The target is a secretion system C-terminal sorting domain-containing protein from Ignavibacteriales.

Target sequence: MYAVLDQENAITEIHEDNNKGYNILGVSPVLGLEDAANILPEDYALYQSYPNPFNPSTTIKYSIPNSDIVNIKVFDILGREVAVLLNEYKPAGTYNIEFNASRFASGVYFYQLHSGNFVETKKMVLLK

Starting nanobody, numbered sequentially along the chain: QVQLVESGGGLVQAGGSLRLSCAASGSISNIFSMGWYRQAPGKERELVAAIDVDDYTEYADSVKGRFTISRDNAKNTVYLQMNSLKPEDTAVYYCNFSGFVIRGGDTSVEDYWGKGTPVTVSS

The predicted pose of the binder on its target:
Amino acid sequence: MYAVLDQENAITEIHEDNNKGYNILGVSPVLGLEDAANILPEDYALYQSYPNPFNPSTTIKYSIPNSDIVNIKVFDILGREVAVLLNEYKPAGTYNIEFNASRFASGVYFYQLHSGNFVETKKMVLLK
Amino acid sequence: QVQLVESGGGLVQAGGSLRLSCAASGSISNIFSMGWYRQAPGKERELVAAIDVDDYTEYADSVKGRFTISRDNAKNTVYLQMNSLKPEDTAVYYCNFSGFVIRGGDTSVEDYWGKGTPVTVSS
Repeated sequence: MYAVLDQENAITEIHEDNNKGYNILGVSPVLGLEDAANILPEDYALYQSYPNPFNPSTTIKYSIPNSDIVNIKVFDILGREVAVLLNEYKPAGTYNIEFNASRFASGVYFYQLHSGNFVETKKMVLLK
Repeated sequence: QVQLVESGGGLVQAGGSLRLSCAASGSISNIFSMGWYRQAPGKERELVAAIDVDDYTEYADSVKGRFTISRDNAKNTVYLQMNSLKPEDTAVYYCNFSGFVIRGGDTSVEDYWGKGTPVTVSS
């Protein structure tokens, strides 16, 4: 059982200040109700994709402390949205998602996590 | 309020060089990219060159090896050195700064554009 917490506004206010740019750029082995607090992330997080630079695939790790819709978008250096990697409901937790850029040109890309009031953007570099 | 001011355009003979400058006045937060675009009459505006905050660059294929984008962090200024100019480079050149902005729980890109500086390359 997951609960939606009213902590999202505080996190969003922090990230809406000077750190909502892309430069802001763990897991428990056991899952259960008594273990939920030990494995549930306390905060939203968007991690640096690995590998970076990458060719043609990289893995984006993220955490959400509240069950909600999770949106992950990719933008190019011009700020154009070039992919939507995820736009669906996720229980609170920590996840990995793969970005396969085999059809994209080498260059700078930005990936962005949006869930609740939390938004964070980071950079990845495709080197084919 | 932010204003972008381009300079350095003009008339030049083919094979010549020009250096464009673009200075931003005012404070722009969360900038991720700066660049130069151009628009010839009857054509769509196209990217010429872009540079990010870590100095990673991208160029249109038509200008690679001839044009160099650079910037001065301390002055919020972006430059375009244009060498070996061709009549096909004739266009109005626009400076652009782009930043991420969060509004209403979603992210948008705010673009700041200059008024443009004309470049004419005669044969």

Nothing here was measured: the structures and the effects on binding are all computer predictions.

Due to I31R+D52Y+V101P, the predicted interaction was undermined, and the starting design remained the baseline. Ile31 in CDR1 and Val101 in CDR3 had made no lasting contact, but Asp52 in CDR2 had rested on the target's Ile77 and formed a salt bridge with its Lys123. Tyrosine cannot supply that negative charge, a plausible cause, though the edits came together and the variant had no reliable pose to inspect.

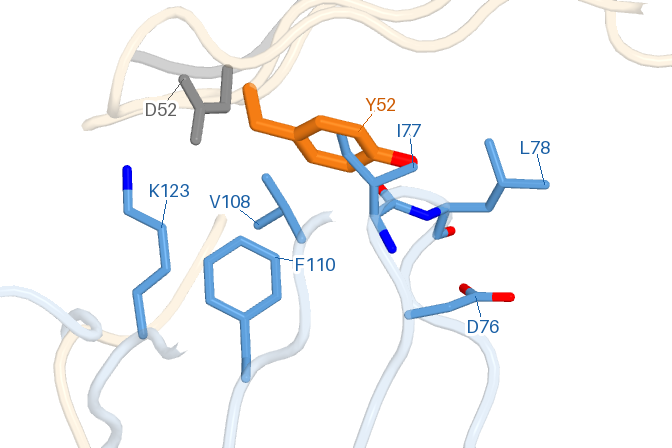
D52Y laid onto the earlier pose near Ile77 and Lys123, with the old side chain gray, the new one orange and target residues blue. Throughout, dashed lines are the polar contacts of just the one model drawn; some don't hold up in repeat predictions, and the text doesn't count them.

The D106S variant was predicted to engage the target about as strongly as the baseline, and was not kept. Asp106 in CDR3 had leaned on the target's His114, whereas serine only grazed His114 and Val119. The acid seemed dispensable.

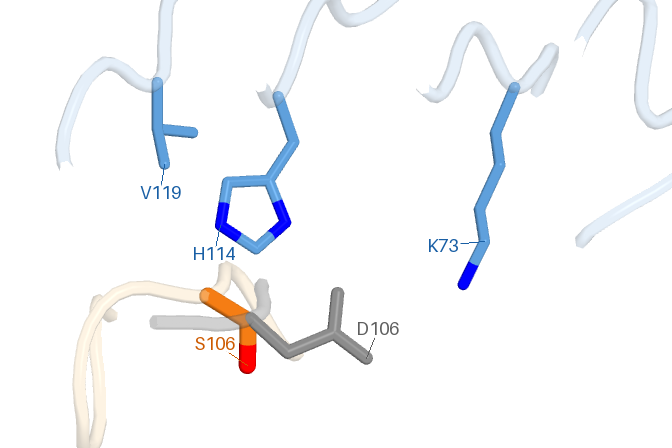
D106S beside the target's Lys73, His114 and Val119.

With F32W, the modelled complex was far less stable. Phe32 in CDR1 had sat against the target's Leu78, Gly79 and Phe110, a nonpolar surface well suited to a phenyl ring. Tryptophan yielded no trustworthy pose, perhaps because its larger ring did not fit.

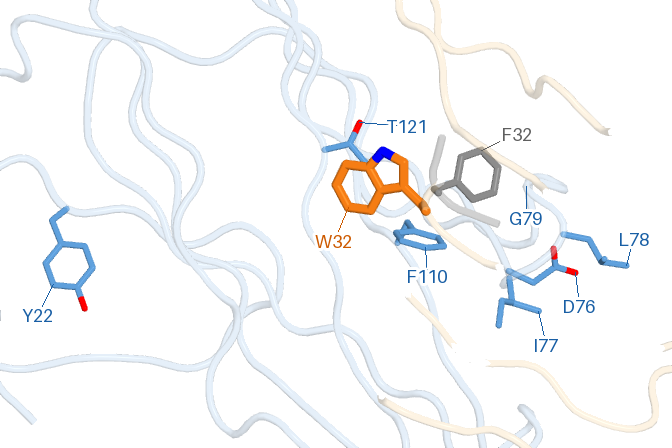
F32W near the target's Leu78, Gly79 and Phe110.

The G99S variant was predicted to associate more readily and became the baseline. Neither glycine nor serine at this CDR3 position held a contact with the target, but the binder's Val109 now reached the target's Phe75. Serine is less flexible than glycine and may have helped by steadying the loop.

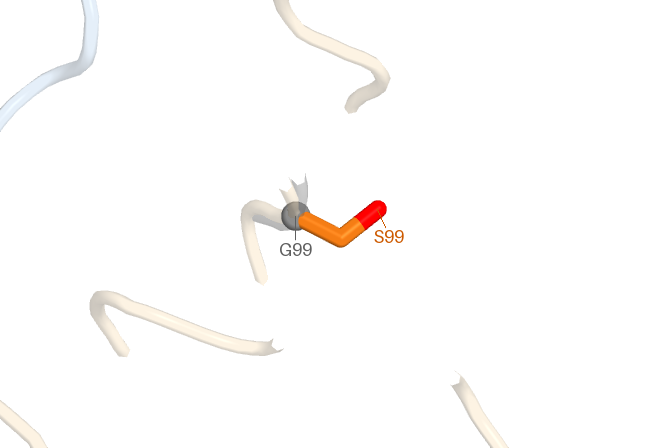
G99S, with no target residue near enough to draw.

Due to F32Q, the computed interaction was severely weakened. In this baseline the binder's Phe32 lay on the target's Gly79 and Phe110, and glutamine left the pose uncertain. A flexible, polar side chain probably could not replace the flat, greasy ring.

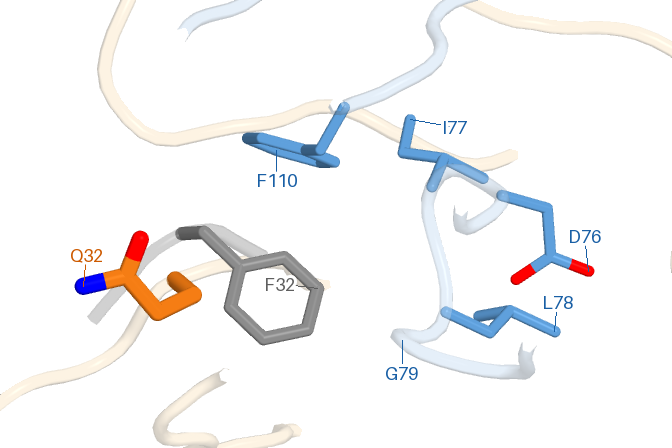
F32Q near the target's Gly79 and Phe110.

The E58V+S108A+V109A variant was modelled as engaging the target less strongly than the baseline. In CDR2, Val58 kept the glutamate's contact with the target's Ile77 but lost its hydrogen bond to the backbone of the target's Val108. In CDR3, Ala108 gave up serine's contact with Phe75 and hydrogen bond to Gln112, while Ala109 left Phe75 and only brushed Gly79. Each edit removed something, so the blame could not be assigned.

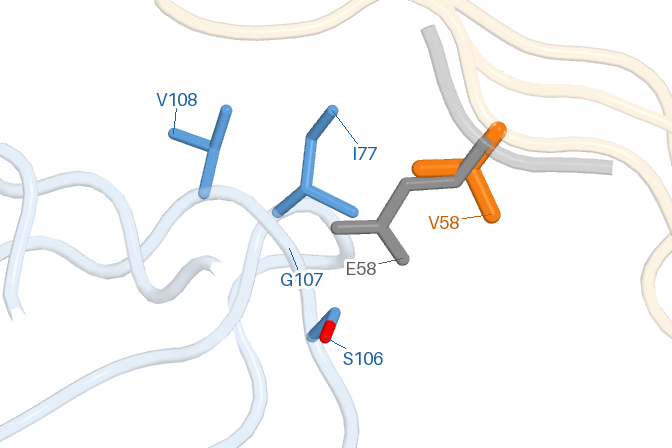
E58V beside the target's Ile77 and Val108.

With I102F, the complex was expected to be about as stable as before, and the baseline stood. Ile102 in CDR3 had touched the target's Val119, and phenylalanine reached His114 as well. Either hydrophobic residue seemed to serve, and the added contact brought no clear benefit.

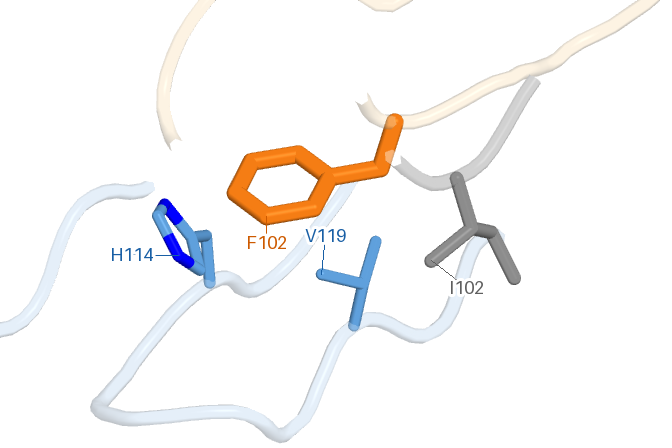
I102F beside the target's His114 and Val119.

F32W, now on the baseline carrying Ser99, was predicted to associate far less readily. The contacts of the binder's Phe32 with the target's Gly79 and Phe110 again gave way to an unreliable pose. Being aromatic was apparently not enough here.

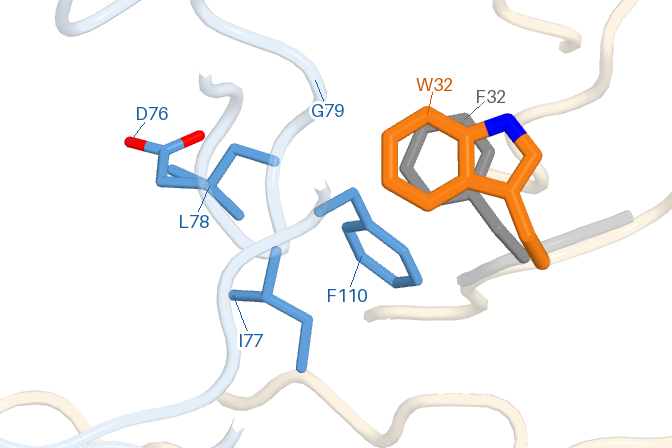
F32W laid onto the earlier pose near the target's Gly79 and Phe110.

Due to F100L, the modelled interaction was badly undermined. Phe100 in CDR3 had nestled against the target's Phe75, Phe110 and Thr121, and with leucine no convincing pose emerged. Leucine is hydrophobic too, but smaller and branched, which suggested that the two target rings favored a broad aromatic partner.

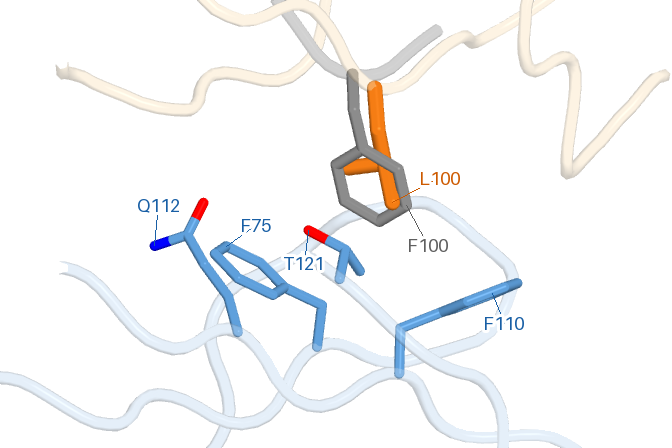
F100L near the target's Phe75, Phe110 and Thr121.

The S98R variant was predicted to engage the target more strongly and became the baseline. Ser98 in CDR3 had hardly reached the target's Leu78. In a shifted pose, arginine lay against that leucine and hydrogen-bonded to its backbone. Arginine's long hydrocarbon stem and polar tip can do both jobs, which may explain the gain.

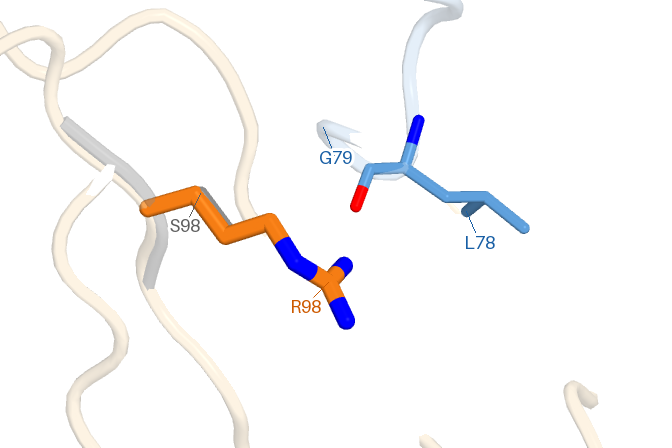
S98R near the target's Leu78 and Gly79, with the old binder laid onto the new pose.

With Y56V, the computed complex was much less stable. Tyr56 in CDR2 had covered the target's Val108 and Val125, two nonpolar strand residues. The variant could not be placed with confidence, possibly because valine was too short to span them.

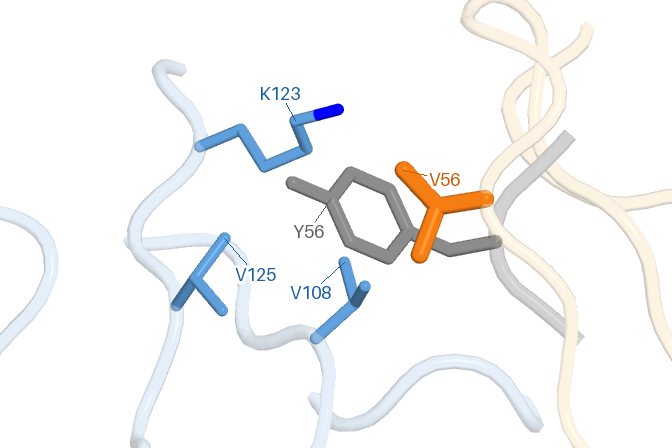
Y56V near the target's Val108, Lys123 and Val125.

The F100W+G105Y+E110Y variant, edited entirely in CDR3, was predicted to associate more readily and became the baseline. Trp100 kept the target's Phe75 and Phe110 and traded Thr121 for Gly79. Where Gly105 had merely skimmed His114, tyrosine contacted Ile69, Asn71, His114 and Ser115 and hydrogen-bonded to the backbones of Ile69 and Gly116. The binder's position 110 had no lasting contact before or after.

The pose also moved. The binder's Phe32, Asp54 and Ile102 gained packing against Leu78, Lys123 and Val119, respectively, while its Ser108 let go of Phe75 and Gln112 and its Val109 left Phe75. Tyr105 made the most visible addition, but no edit could be credited alone.

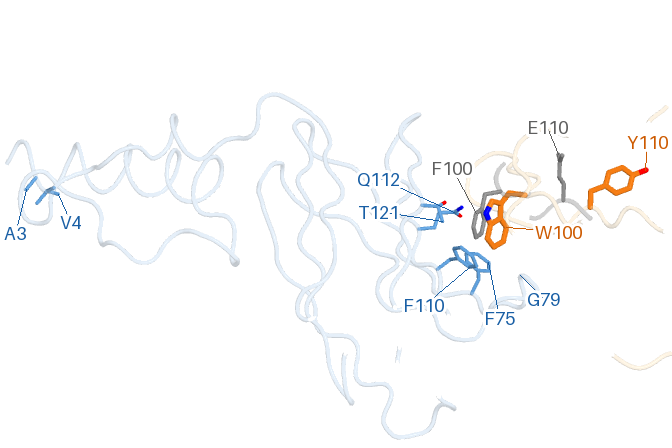
F100W and E110Y, with target residues including Phe75, Gly79 and Phe110.

Due to D54G+E58V+W100F, the predicted interaction was greatly weakened. Glycine at CDR2 position 54 lost the salt bridge to the target's Lys123, Val58 lost the hydrogen bond to its Val108, and Phe100 swapped Gly79 for Thr121. As the pose shifted, the binder's Phe32 left Leu78, Ala50 left Ile77, and Tyr56 left Lys123 while gaining Gly107. Removing two polar anchors at once was a likely, though unisolated, cause.

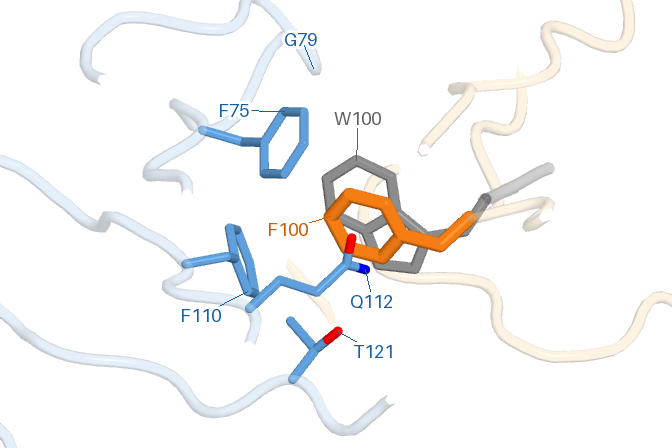
W100F near the target's Phe75, Gly79, Phe110 and Thr121.

The E58I variant was modelled as engaging the target less strongly than the baseline. Isoleucine still rested on the target's Ile77 but could not hydrogen-bond to the Val108 backbone, and the binder's Ala50 and Asp54 lost their packing against Ile77 and Lys123. This single edit suggested that glutamate offered something hydrophobic contact could not replace.

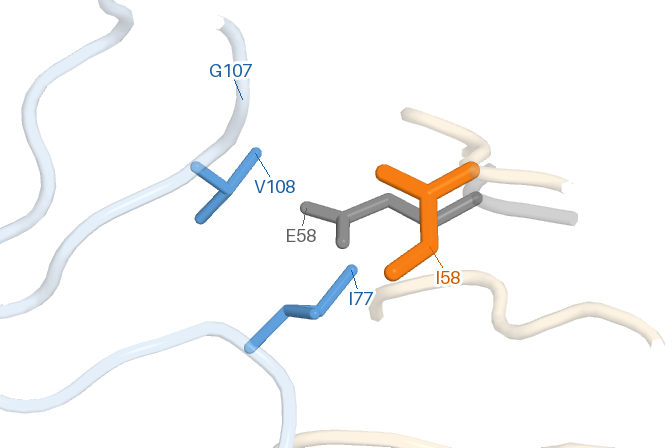
E58I beside the target's Ile77, Gly107 and Val108.

With D111E, the complex was expected to be about as stable as before, and the edit was dropped. Neither acid at this CDR3 position made a persistent contact with the target, so lengthening the side chain probably had little to alter.

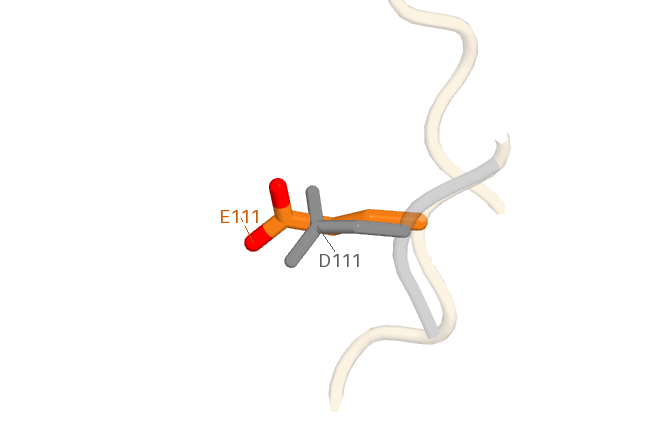
D111E, with no target residue within drawing range.

The E58Y+I102E+D106S variant was predicted to associate far less readily. Tyr58 lacked the hydrogen bond to the target's Val108 and only grazed Ile77. Glu102 replaced a hydrophobic partner for the target's Val119 with a charge that scarcely touched it. The pose shifted, bringing Trp100 onto Thr121 but costing Phe32 its contact with Leu78, and Asp54 and Tyr56 their packing on Lys123. Position 106 had no steady contact either way and D106S had been neutral earlier, making the other two edits likelier causes.

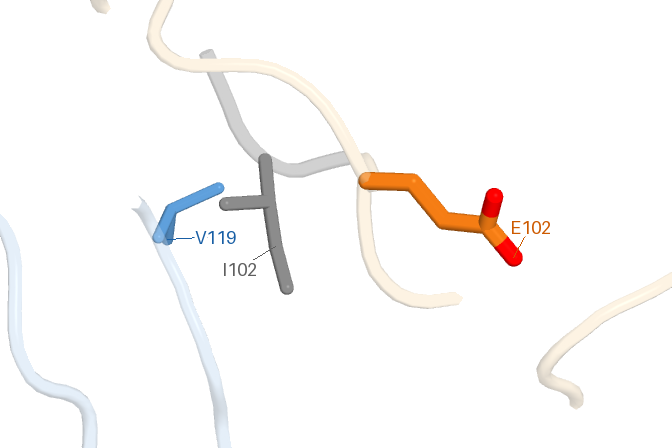
I102E near the target's Val119, with the old binder laid onto the new pose.

Due to D54E+W100F+D111E, the computed interaction was weakened. Glu54 kept the salt bridge to the target's Lys123 but lost the packing against it. Phe100 touched the same target residues as tryptophan had, and position 111 again had no lasting contact. Since D111E alone had been neutral, the longer acid at 54 or the smaller ring at 100 may have fitted less snugly, though the contacts did not settle it.

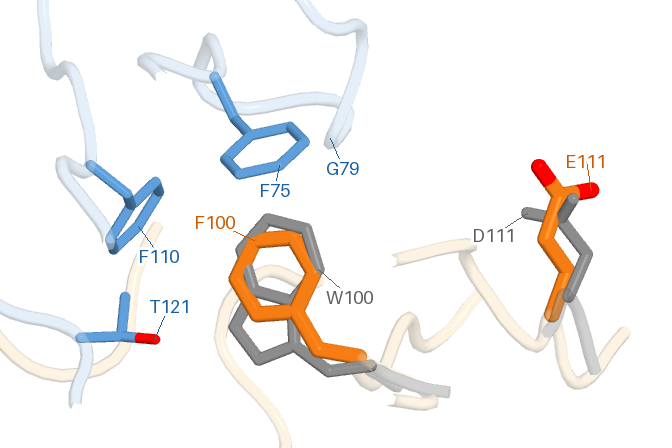
W100F and D111E, with the target's Phe75, Gly79, Phe110 and Thr121.

The best design carried S98R+G99S+F100W+G105Y+E110Y, all in CDR3. It was predicted to bind far better than the starting nanobody, with a confidently modelled interface.

Final sequence: QVQLVESGGGLVQAGGSLRLSCAASGSISNIFSMGWYRQAPGKERELVAAIDVDDYTEYADSVKGRFTISRDNAKNTVYLQMNSLKPEDTAVYYCNFRSWVIRGYDTSVYDYWGKGTPVTVSS

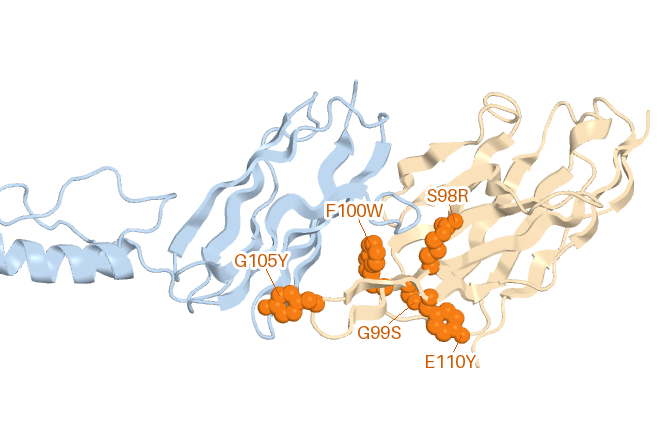
The whole final complex, with the target pale blue, the binder pale orange and the side chains that differ from the start as orange spheres.

The predictions favored a binder that covered the target's Ile77 to Gly79 loop and the neighboring Phe75 and Phe110 with well-fitted rings: phenylalanine at binder position 32, and tryptophan, or perhaps less well phenylalanine, at 100. Tyr56 covered the target's Val108 and Val125. Polar anchors surrounded this core, with Asp52 and Asp54 pairing with Lys123, and Ser33 and Glu58 bonding to the backbones of Ile77 and Val108.

In CDR3, they favored a long arginine at 98 to reach Leu78, serine over glycine at 99, and a hydrophobic residue at 102 against Val119. Tyrosine at 105, though never tested alone, extended the interface around His114, while 106 and 111 tolerated the modest swaps tried. The edits to avoid were tryptophan or glutamine at 32, smaller aliphatic residues at 56 or 100, and removal of the acids in CDR2, with the clearest evidence at Glu58.